# Designing an antibody Fv against an AraC-type domain

The target is a bacterial AraC-type arabinose-binding/dimerisation domain-containing protein.

Target sequence: MLVELGKYKNLSEKDISEILMKEGFKRVYVWEDYPGSYYPEHSHEFYSAHIVLEGEIKIKTSEGEFVFRKGDRFDVEKGEIHSAKIGPKGCRYIVGEK

Starting heavy and light chains, each numbered sequentially: VH: QVQLVQSGAEVKKPGSSVKVSCKASGGSIRNYPFSWVRQAPGQGLEWMGWINGFNGNANYAQKFQGRVIITADESSNTAYMELNSLKSEDTAVYYCAKRGQAEYTEEGETLYNALDIWGQGTMVTVSS VL: DIVLTQTPLSLPVSLGDQASISCRSSQSVVDEDGSSYFHWYLQKPGQSPKLLIYKVSNRASGVPDRFSGSGSGTDFTLKISRVEAEDLGVYFCSQRGSDFVITFGAGTKLELK

All structures and changes in binding described here come from computation, not measurement.

## 1. Heavy Y112→F

Against the target, the heavy Y112→F form is predicted to perform on a par with the starting design, which remains the working design. Neither ring makes a lasting target contact at this CDR-H3 position, so the hydroxyl probably has little to contribute.

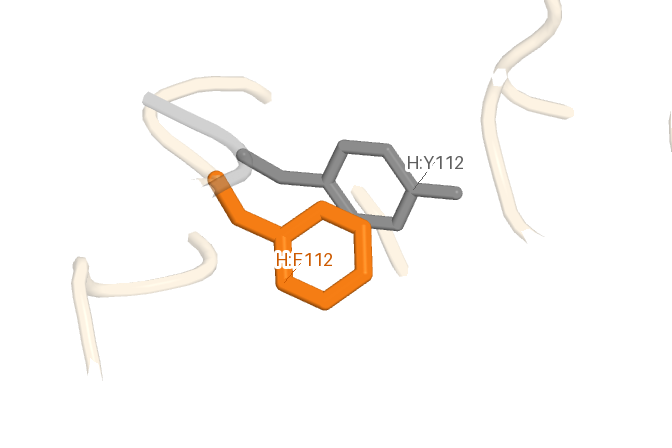
Heavy Y112→F, with the old side chain gray and the new one orange; target residues are blue in close-ups, but none is near enough to appear here. In every panel, a dashed line is a polar contact in that particular model; the description keeps to bonds found in a majority of the models.

## 2. Light E32→D

Should the binder carry light E32→D, its affinity is expected to hold steady. This CDR-L1 glutamate sits near the similarly charged target E54, and so does the shorter aspartate, which presumably leaves any repulsion in place. The replacement is not kept.

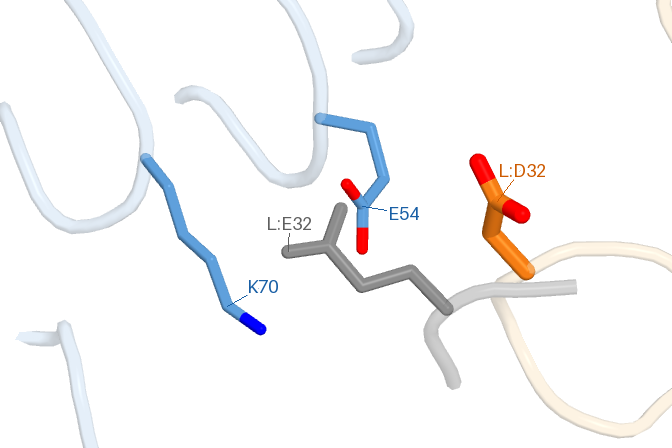
Light E32→D with target E54 and K70.

## 3. Heavy Y32→R

With heavy Y32→R, the modelled association with the target deteriorates sharply. The CDR-H1 tyrosine only grazes target W31, and the variant cannot be placed reliably on the target, so the contacts do not explain the loss. The ring may help hold the binding loops in shape, and it stays.

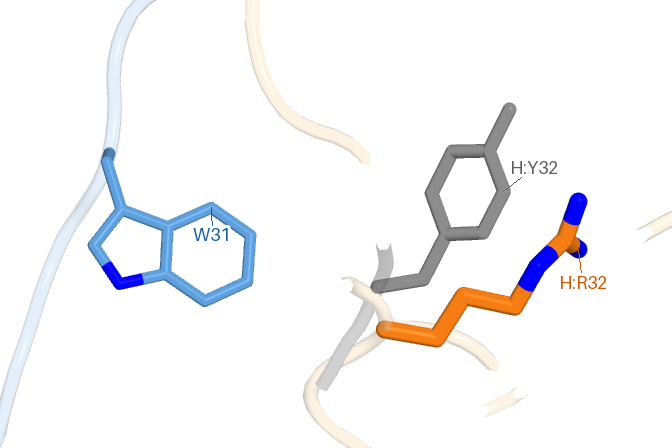
Heavy Y32→R with target W31.

## 4. Heavy Y104→E and light D99→L

Our model estimates that heavy Y104→E together with light D99→L greatly diminishes binding. In CDR-H3, heavy Y104 lies against target helix residues E13 and S17, hydrogen-bonds to E13, and meets target V28 through both packing and backbone pairing. Light D99, in CDR-L3, has no persistent contact.

The variant yields no trustworthy complex and is dropped. Losing the ring and bringing an acid near target E13 is a plausible cause, but neither replacement is tested alone.

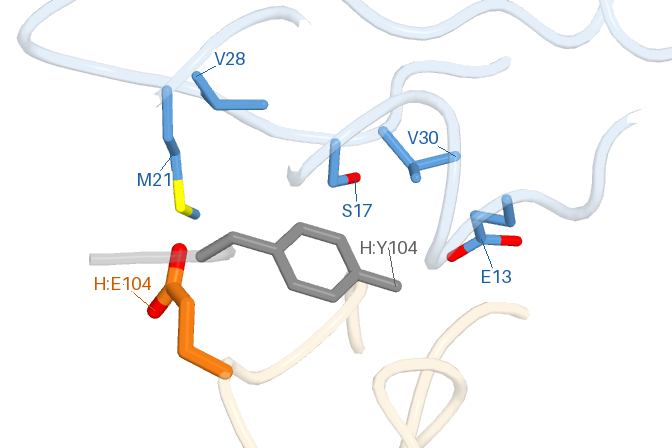
Heavy Y104→E with target E13, S17, M21, V28 and V30.

## 5. Light S98→A

The light S98→A variant is predicted to be about as good a binder as the working design. The CDR-L3 serine just brushes target K89, while alanine has no regular partner. So marginal a contact appears dispensable, and the working design is unchanged.

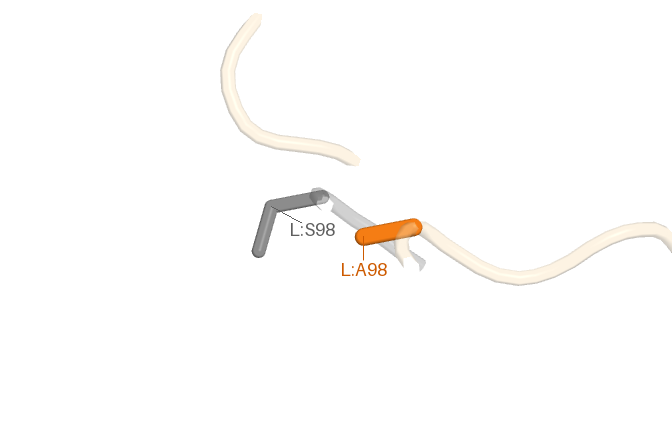
Light S98→A, with no target residue near enough to draw.

## 6. Heavy N57→F and light Y37→R

The form with heavy N57→F and light Y37→R is predicted to perform better than the working design. In CDR-H2, heavy N57 hydrogen-bonds to target Y34, S37 and the backbone of Y38, and also rests against Y34. Phenylalanine gives up the hydrogen bonds and lies across target Y34, G36 and S37.

In CDR-L1, light Y37 hardly reaches target R92. Arginine forms salt bridges with target E32 and E54, though it also comes near the positive R92. Broader packing, better pairing with the target's acids, or both could account for the gain. The replacements enter the working design together.

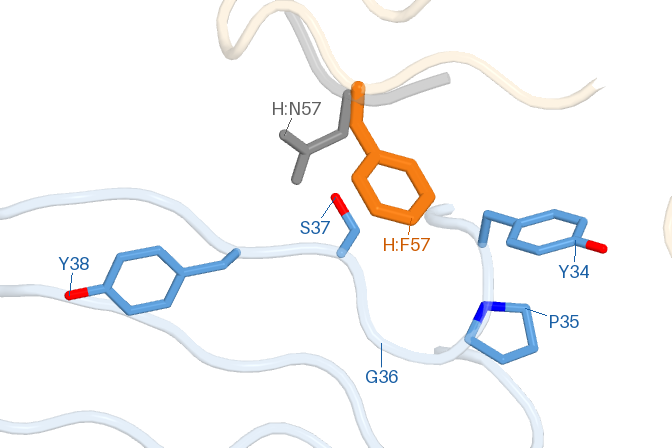
Heavy N57→F with target Y34, P35, G36, S37 and Y38.

## 7. Heavy Q101→I

Should the binder carry heavy Q101→I, its predicted affinity rises. The CDR-H3 glutamine rests against target W31; isoleucine keeps that contact and adds target Y29. These aromatic residues lie on the same face of a strand, where a branched hydrocarbon probably fits better than a polar amide. The replacement is carried forward.

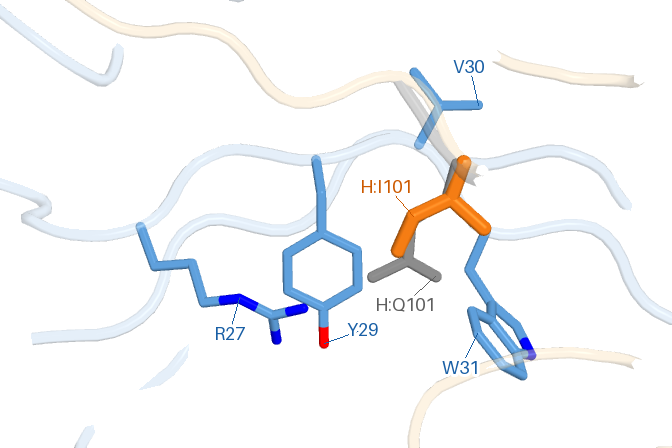
Heavy Q101→I with target R27, Y29, V30 and W31.

## 8. Heavy R30→L and light F100→V

With heavy R30→L and light F100→V, the computed association weakens. Heavy position 30, in CDR-H1, only skims target W31 with either side chain. Light F100, in CDR-L3, covers target E32, D33, Y34, P35 and G90, whereas valine reaches only Y34.

The salt bridge from heavy R99 to target E32 also disappears, as does a close approach between the acidic light D31 and target E54. Reduced packing is a likely cause, although this pair does not isolate it. Neither replacement is kept.

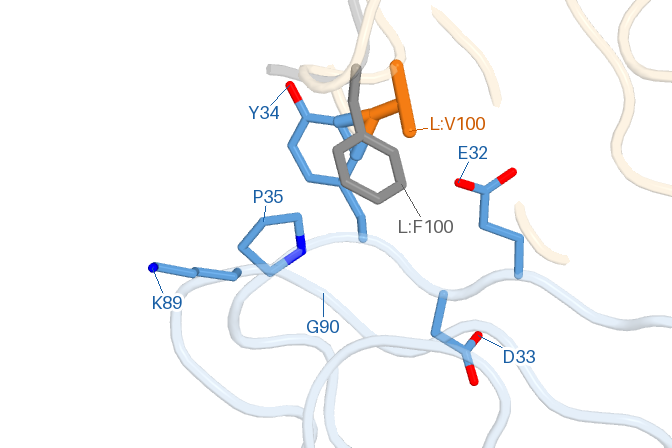
Light F100→V with target E32, D33, Y34, P35, K89 and G90.

## 9. Light D33→K

Our model estimates that light D33→K diminishes binding. The CDR-L1 aspartate sits near the acidic target E13 but forms a salt bridge with target R92. Lysine finds no stable partner, and light F100 loses touch with target G90. The salt bridge seems to be worth more than relief from the nearby acid, and aspartate stays.

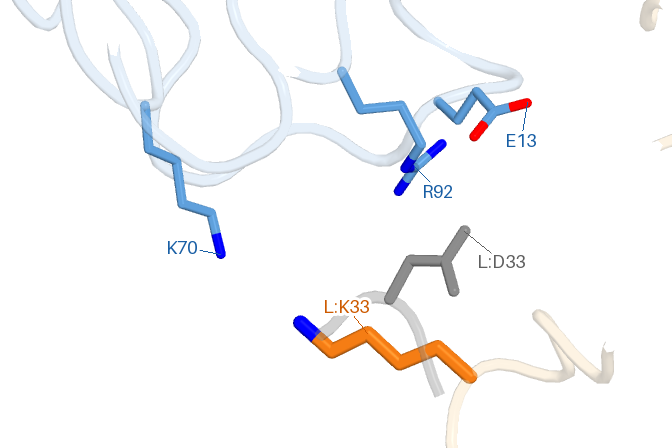
Light D33→K with target E13, K70 and R92.

## 10. Heavy F57→Y

The heavy F57→Y variant is predicted to bind about as well as the working design. Both rings lie against target G36 and S37. Tyrosine also meets target Y34, a contact that comes and goes for phenylalanine between models. The site appears to tolerate a hydroxyl without rewarding it, and phenylalanine is retained.

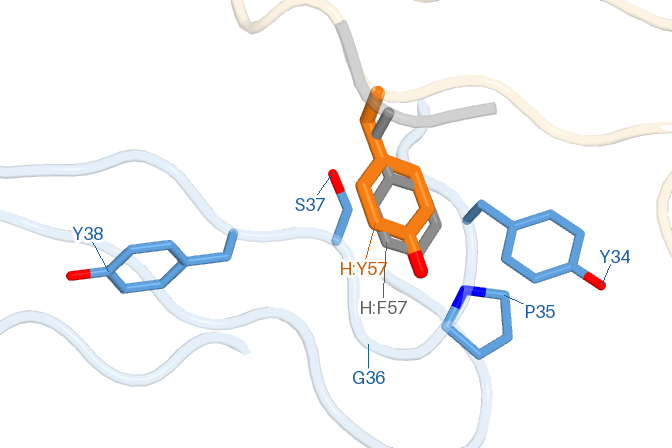
Heavy F57→Y with target Y34, P35, G36, S37 and Y38.

## 11. Heavy N55→D

Against the target, the heavy N55→D form is predicted to perform far worse than the working design. The CDR-H2 asparagine hydrogen-bonds to target S37 and the backbone of Y38 while leaning on Y39. Aspartate keeps only the packing and puts a negative charge near target D33. Since the shapes are nearly identical, loss of the amide's hydrogen-bond donor and added repulsion probably explain the drop. The variant is discarded.

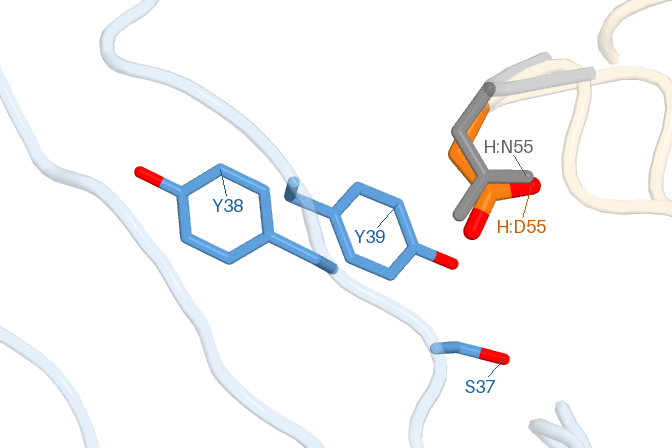
Heavy N55→D with target S37, Y38 and Y39.

## 12. Heavy P33→D

Should the binder carry heavy P33→D, its affinity is expected to rise. Proline and aspartate both sit against target W31 from CDR-H1, so the direct contact does not explain the gain. Elsewhere, heavy R99 trades its salt bridge with target E32 for a hydrogen bond to that residue's backbone, which may reflect a local rearrangement. The aspartate joins the working design.

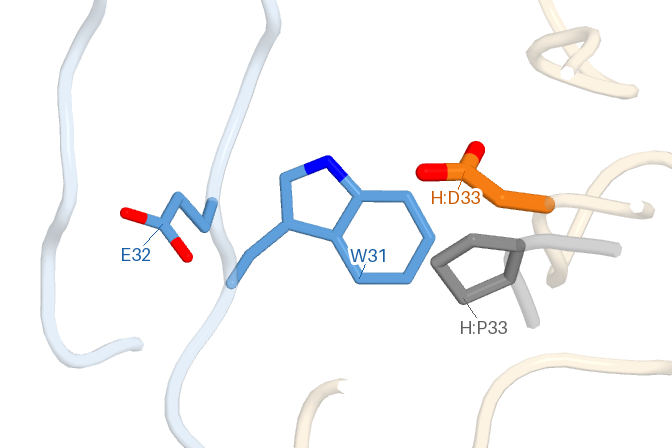
Heavy P33→D with target W31 and E32.

## 13. Heavy N55→I

With heavy N55→I, the modelled association deteriorates. Isoleucine still touches target Y39, but its side chain cannot hydrogen-bond to target S37 or Y38. The loss is smaller than with aspartate, consistent with giving up those bonds without adding a repelling charge. Asparagine stays.

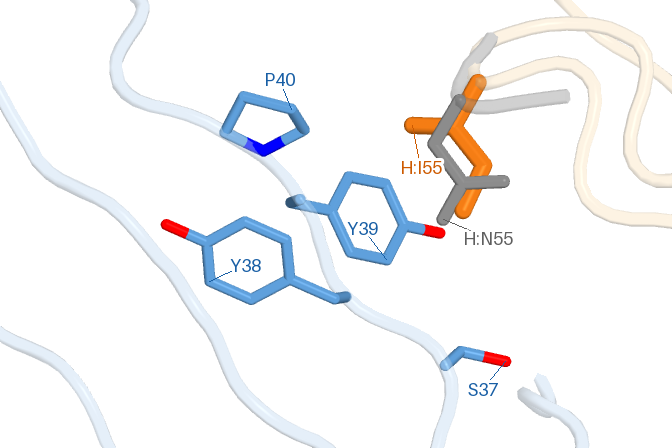
Heavy N55→I with target S37, Y38, Y39 and P40.

## 14. Heavy A102→E

Our model estimates that heavy A102→E leaves binding about the same. Either CDR-H3 residue contacts target V30 and pairs with it backbone to backbone. Glutamate adds a salt bridge to target R92 but approaches the acidic target E13, and heavy N113 loses its hydrogen bond to target E32. These effects may cancel, and the replacement is not adopted.

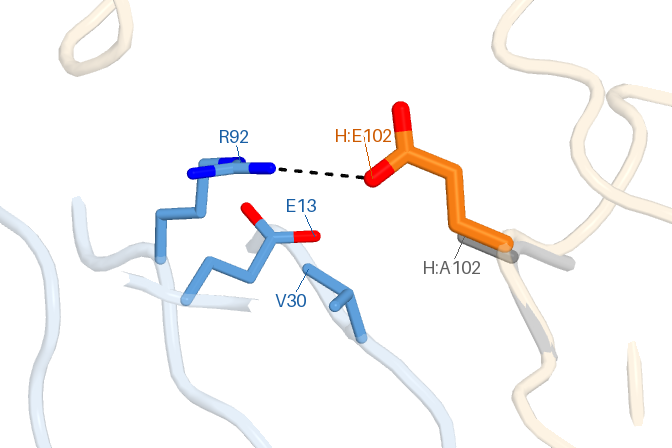
Heavy A102→E with target E13, V30 and R92.

## 15. Heavy N55→T

The heavy N55→T variant is predicted to be a worse binder than the working design. Contact with target Y39 survives, but the hydrogen bonds to target S37 and Y38 vanish, and heavy F57 slips off target Y34. Threonine's hydroxyl probably lacks the amide's reach and geometry, suggesting that polarity alone is not enough. The working design keeps asparagine.

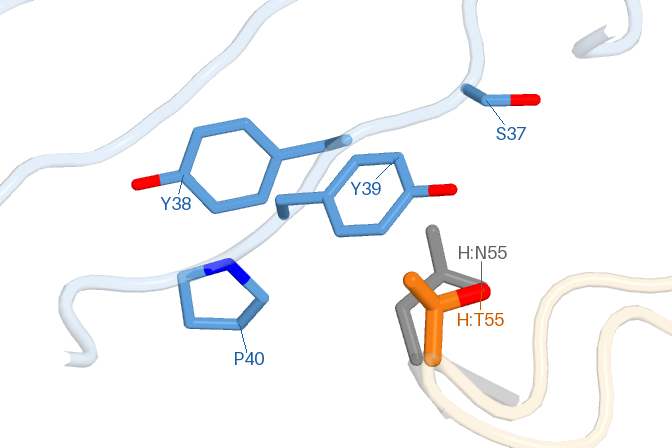
Heavy N55→T with target S37, Y38, Y39 and P40.

## 16. Light F100→I

The light F100→I form is predicted to perform worse than the working design. Isoleucine holds on to target Y34 and P35 but misses target E32 and G90. Heavy W50 gains a hydrogen bond to target Y34, and heavy T105 settles against target M21 and K26, apparently without making up the difference. As with valine, a smaller branched side chain seems unable to span this patch, and the ring is retained.

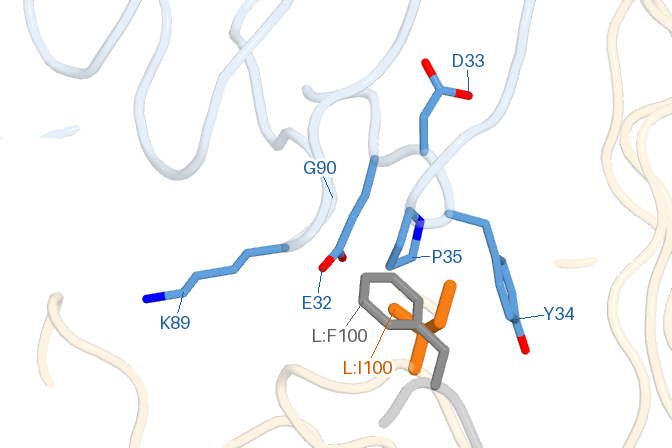
Light F100→I with target E32, D33, Y34, P35, K89 and G90.

## 17. Heavy E106→V

Should the binder carry heavy E106→V, its computed affinity holds steady. The CDR-H3 glutamate makes only glancing contact with target M21, and valine makes none that persists. Neighbouring heavy T105 gains packing against target M21, K26 and R27 with no evident benefit. The position looks peripheral, and the replacement is left out.

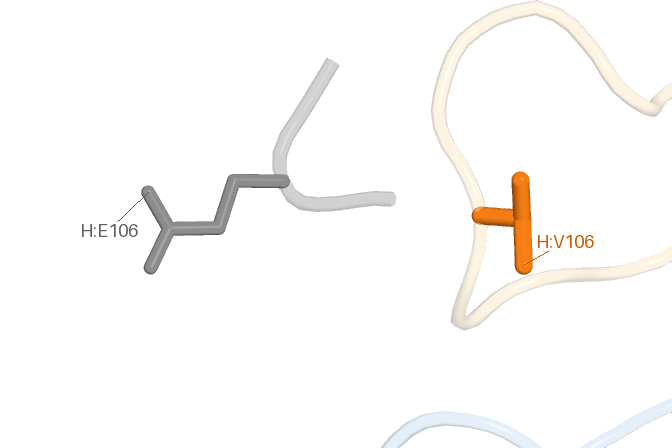
Heavy E106→V, with the old binder superimposed on the new pose and no target residue near enough to draw.

## 18. Heavy W50→F and heavy E103→W

With heavy W50→F and heavy E103→W, the predicted association seems to hold. Either ring at heavy position 50, in CDR-H2, meets target Y34. In CDR-H3, tryptophan exchanges the glutamate's salt bridge to target R27 for packing against it, and keeps contact with target Y29.

Heavy T105 gains contact with target R27 and V28, while heavy F57 loses target G36. The replacements may each be neutral or may offset one another. Neither is carried forward.

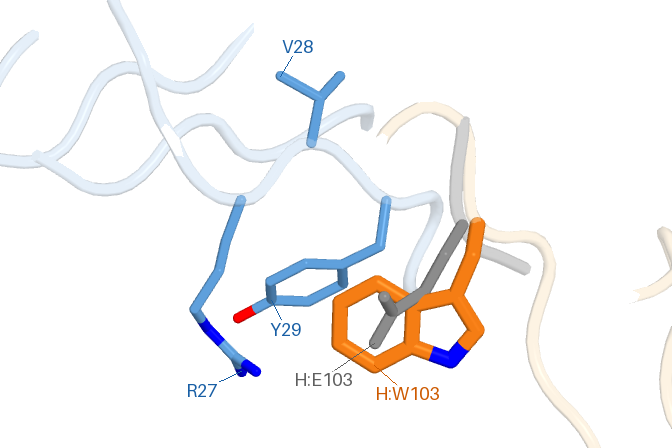
Heavy E103→W with target R27, V28 and Y29.

## The final design

The best design carries heavy P33→D, heavy N57→F, heavy Q101→I and light Y37→R. It is predicted to bind far better than the starting design, and its interface is modelled with confidence.

Final sequences: VH: QVQLVQSGAEVKKPGSSVKVSCKASGGSIRNYDFSWVRQAPGQGLEWMGWINGFNGFANYAQKFQGRVIITADESSNTAYMELNSLKSEDTAVYYCAKRGIAEYTEEGETLYNALDIWGQGTMVTVSS VL: DIVLTQTPLSLPVSLGDQASISCRSSQSVVDEDGSSRFHWYLQKPGQSPKLLIYKVSNRASGVPDRFSGSGSGTDFTLKISRVEAEDLGVYFCSQRGSDFVITFGAGTKLELK

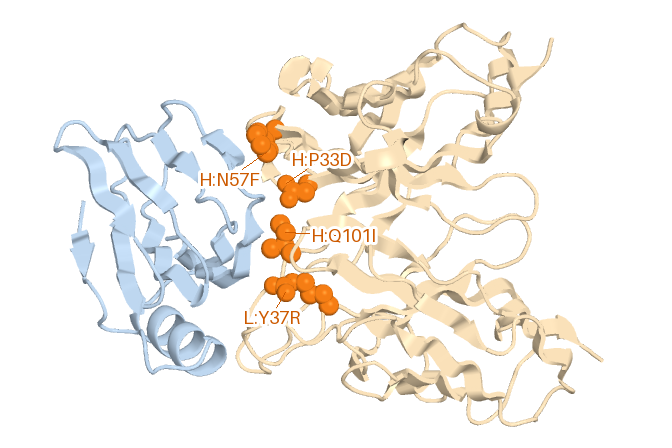
The whole final complex, with the target pale blue, the binder pale orange and side chains that differ from the start as orange spheres.

## What this target wants from a binder

The predictions favor hydrophobic packing along the target stretch from Y29 to Y39. That means isoleucine at heavy 101 against target Y29 and W31, and phenylalanine at light 100 over the loop at target Y34 and P35. Phenylalanine and tyrosine serve about equally at heavy 57. Heavy W50 and F54 add further aromatic contacts, while heavy Y104 links the target's helix to its strand and, with heavy A102, pairs with that strand's backbone.

The favored polar contacts are specific. Heavy 55 does best as asparagine, bonding to target S37 and Y38, while nearby heavy N52 bonds to target D33 and Y39. Light D33 pairs with target R92, and light R37 and R96 pair with target E32, although the gain with light R37 cannot be separated from that with heavy F57. Aspartate is preferred to proline at heavy 33, for reasons the contacts leave open.

The predictions argue against aspartate, isoleucine or threonine at heavy 55, smaller branched residues at light 100, lysine at light 33 and arginine at heavy 32. An acid at heavy 104 is also suspect, on the evidence of a paired replacement. The changes tried at the fringe, at heavy 106 and 112 and light 32 and 98, offer no predicted gain.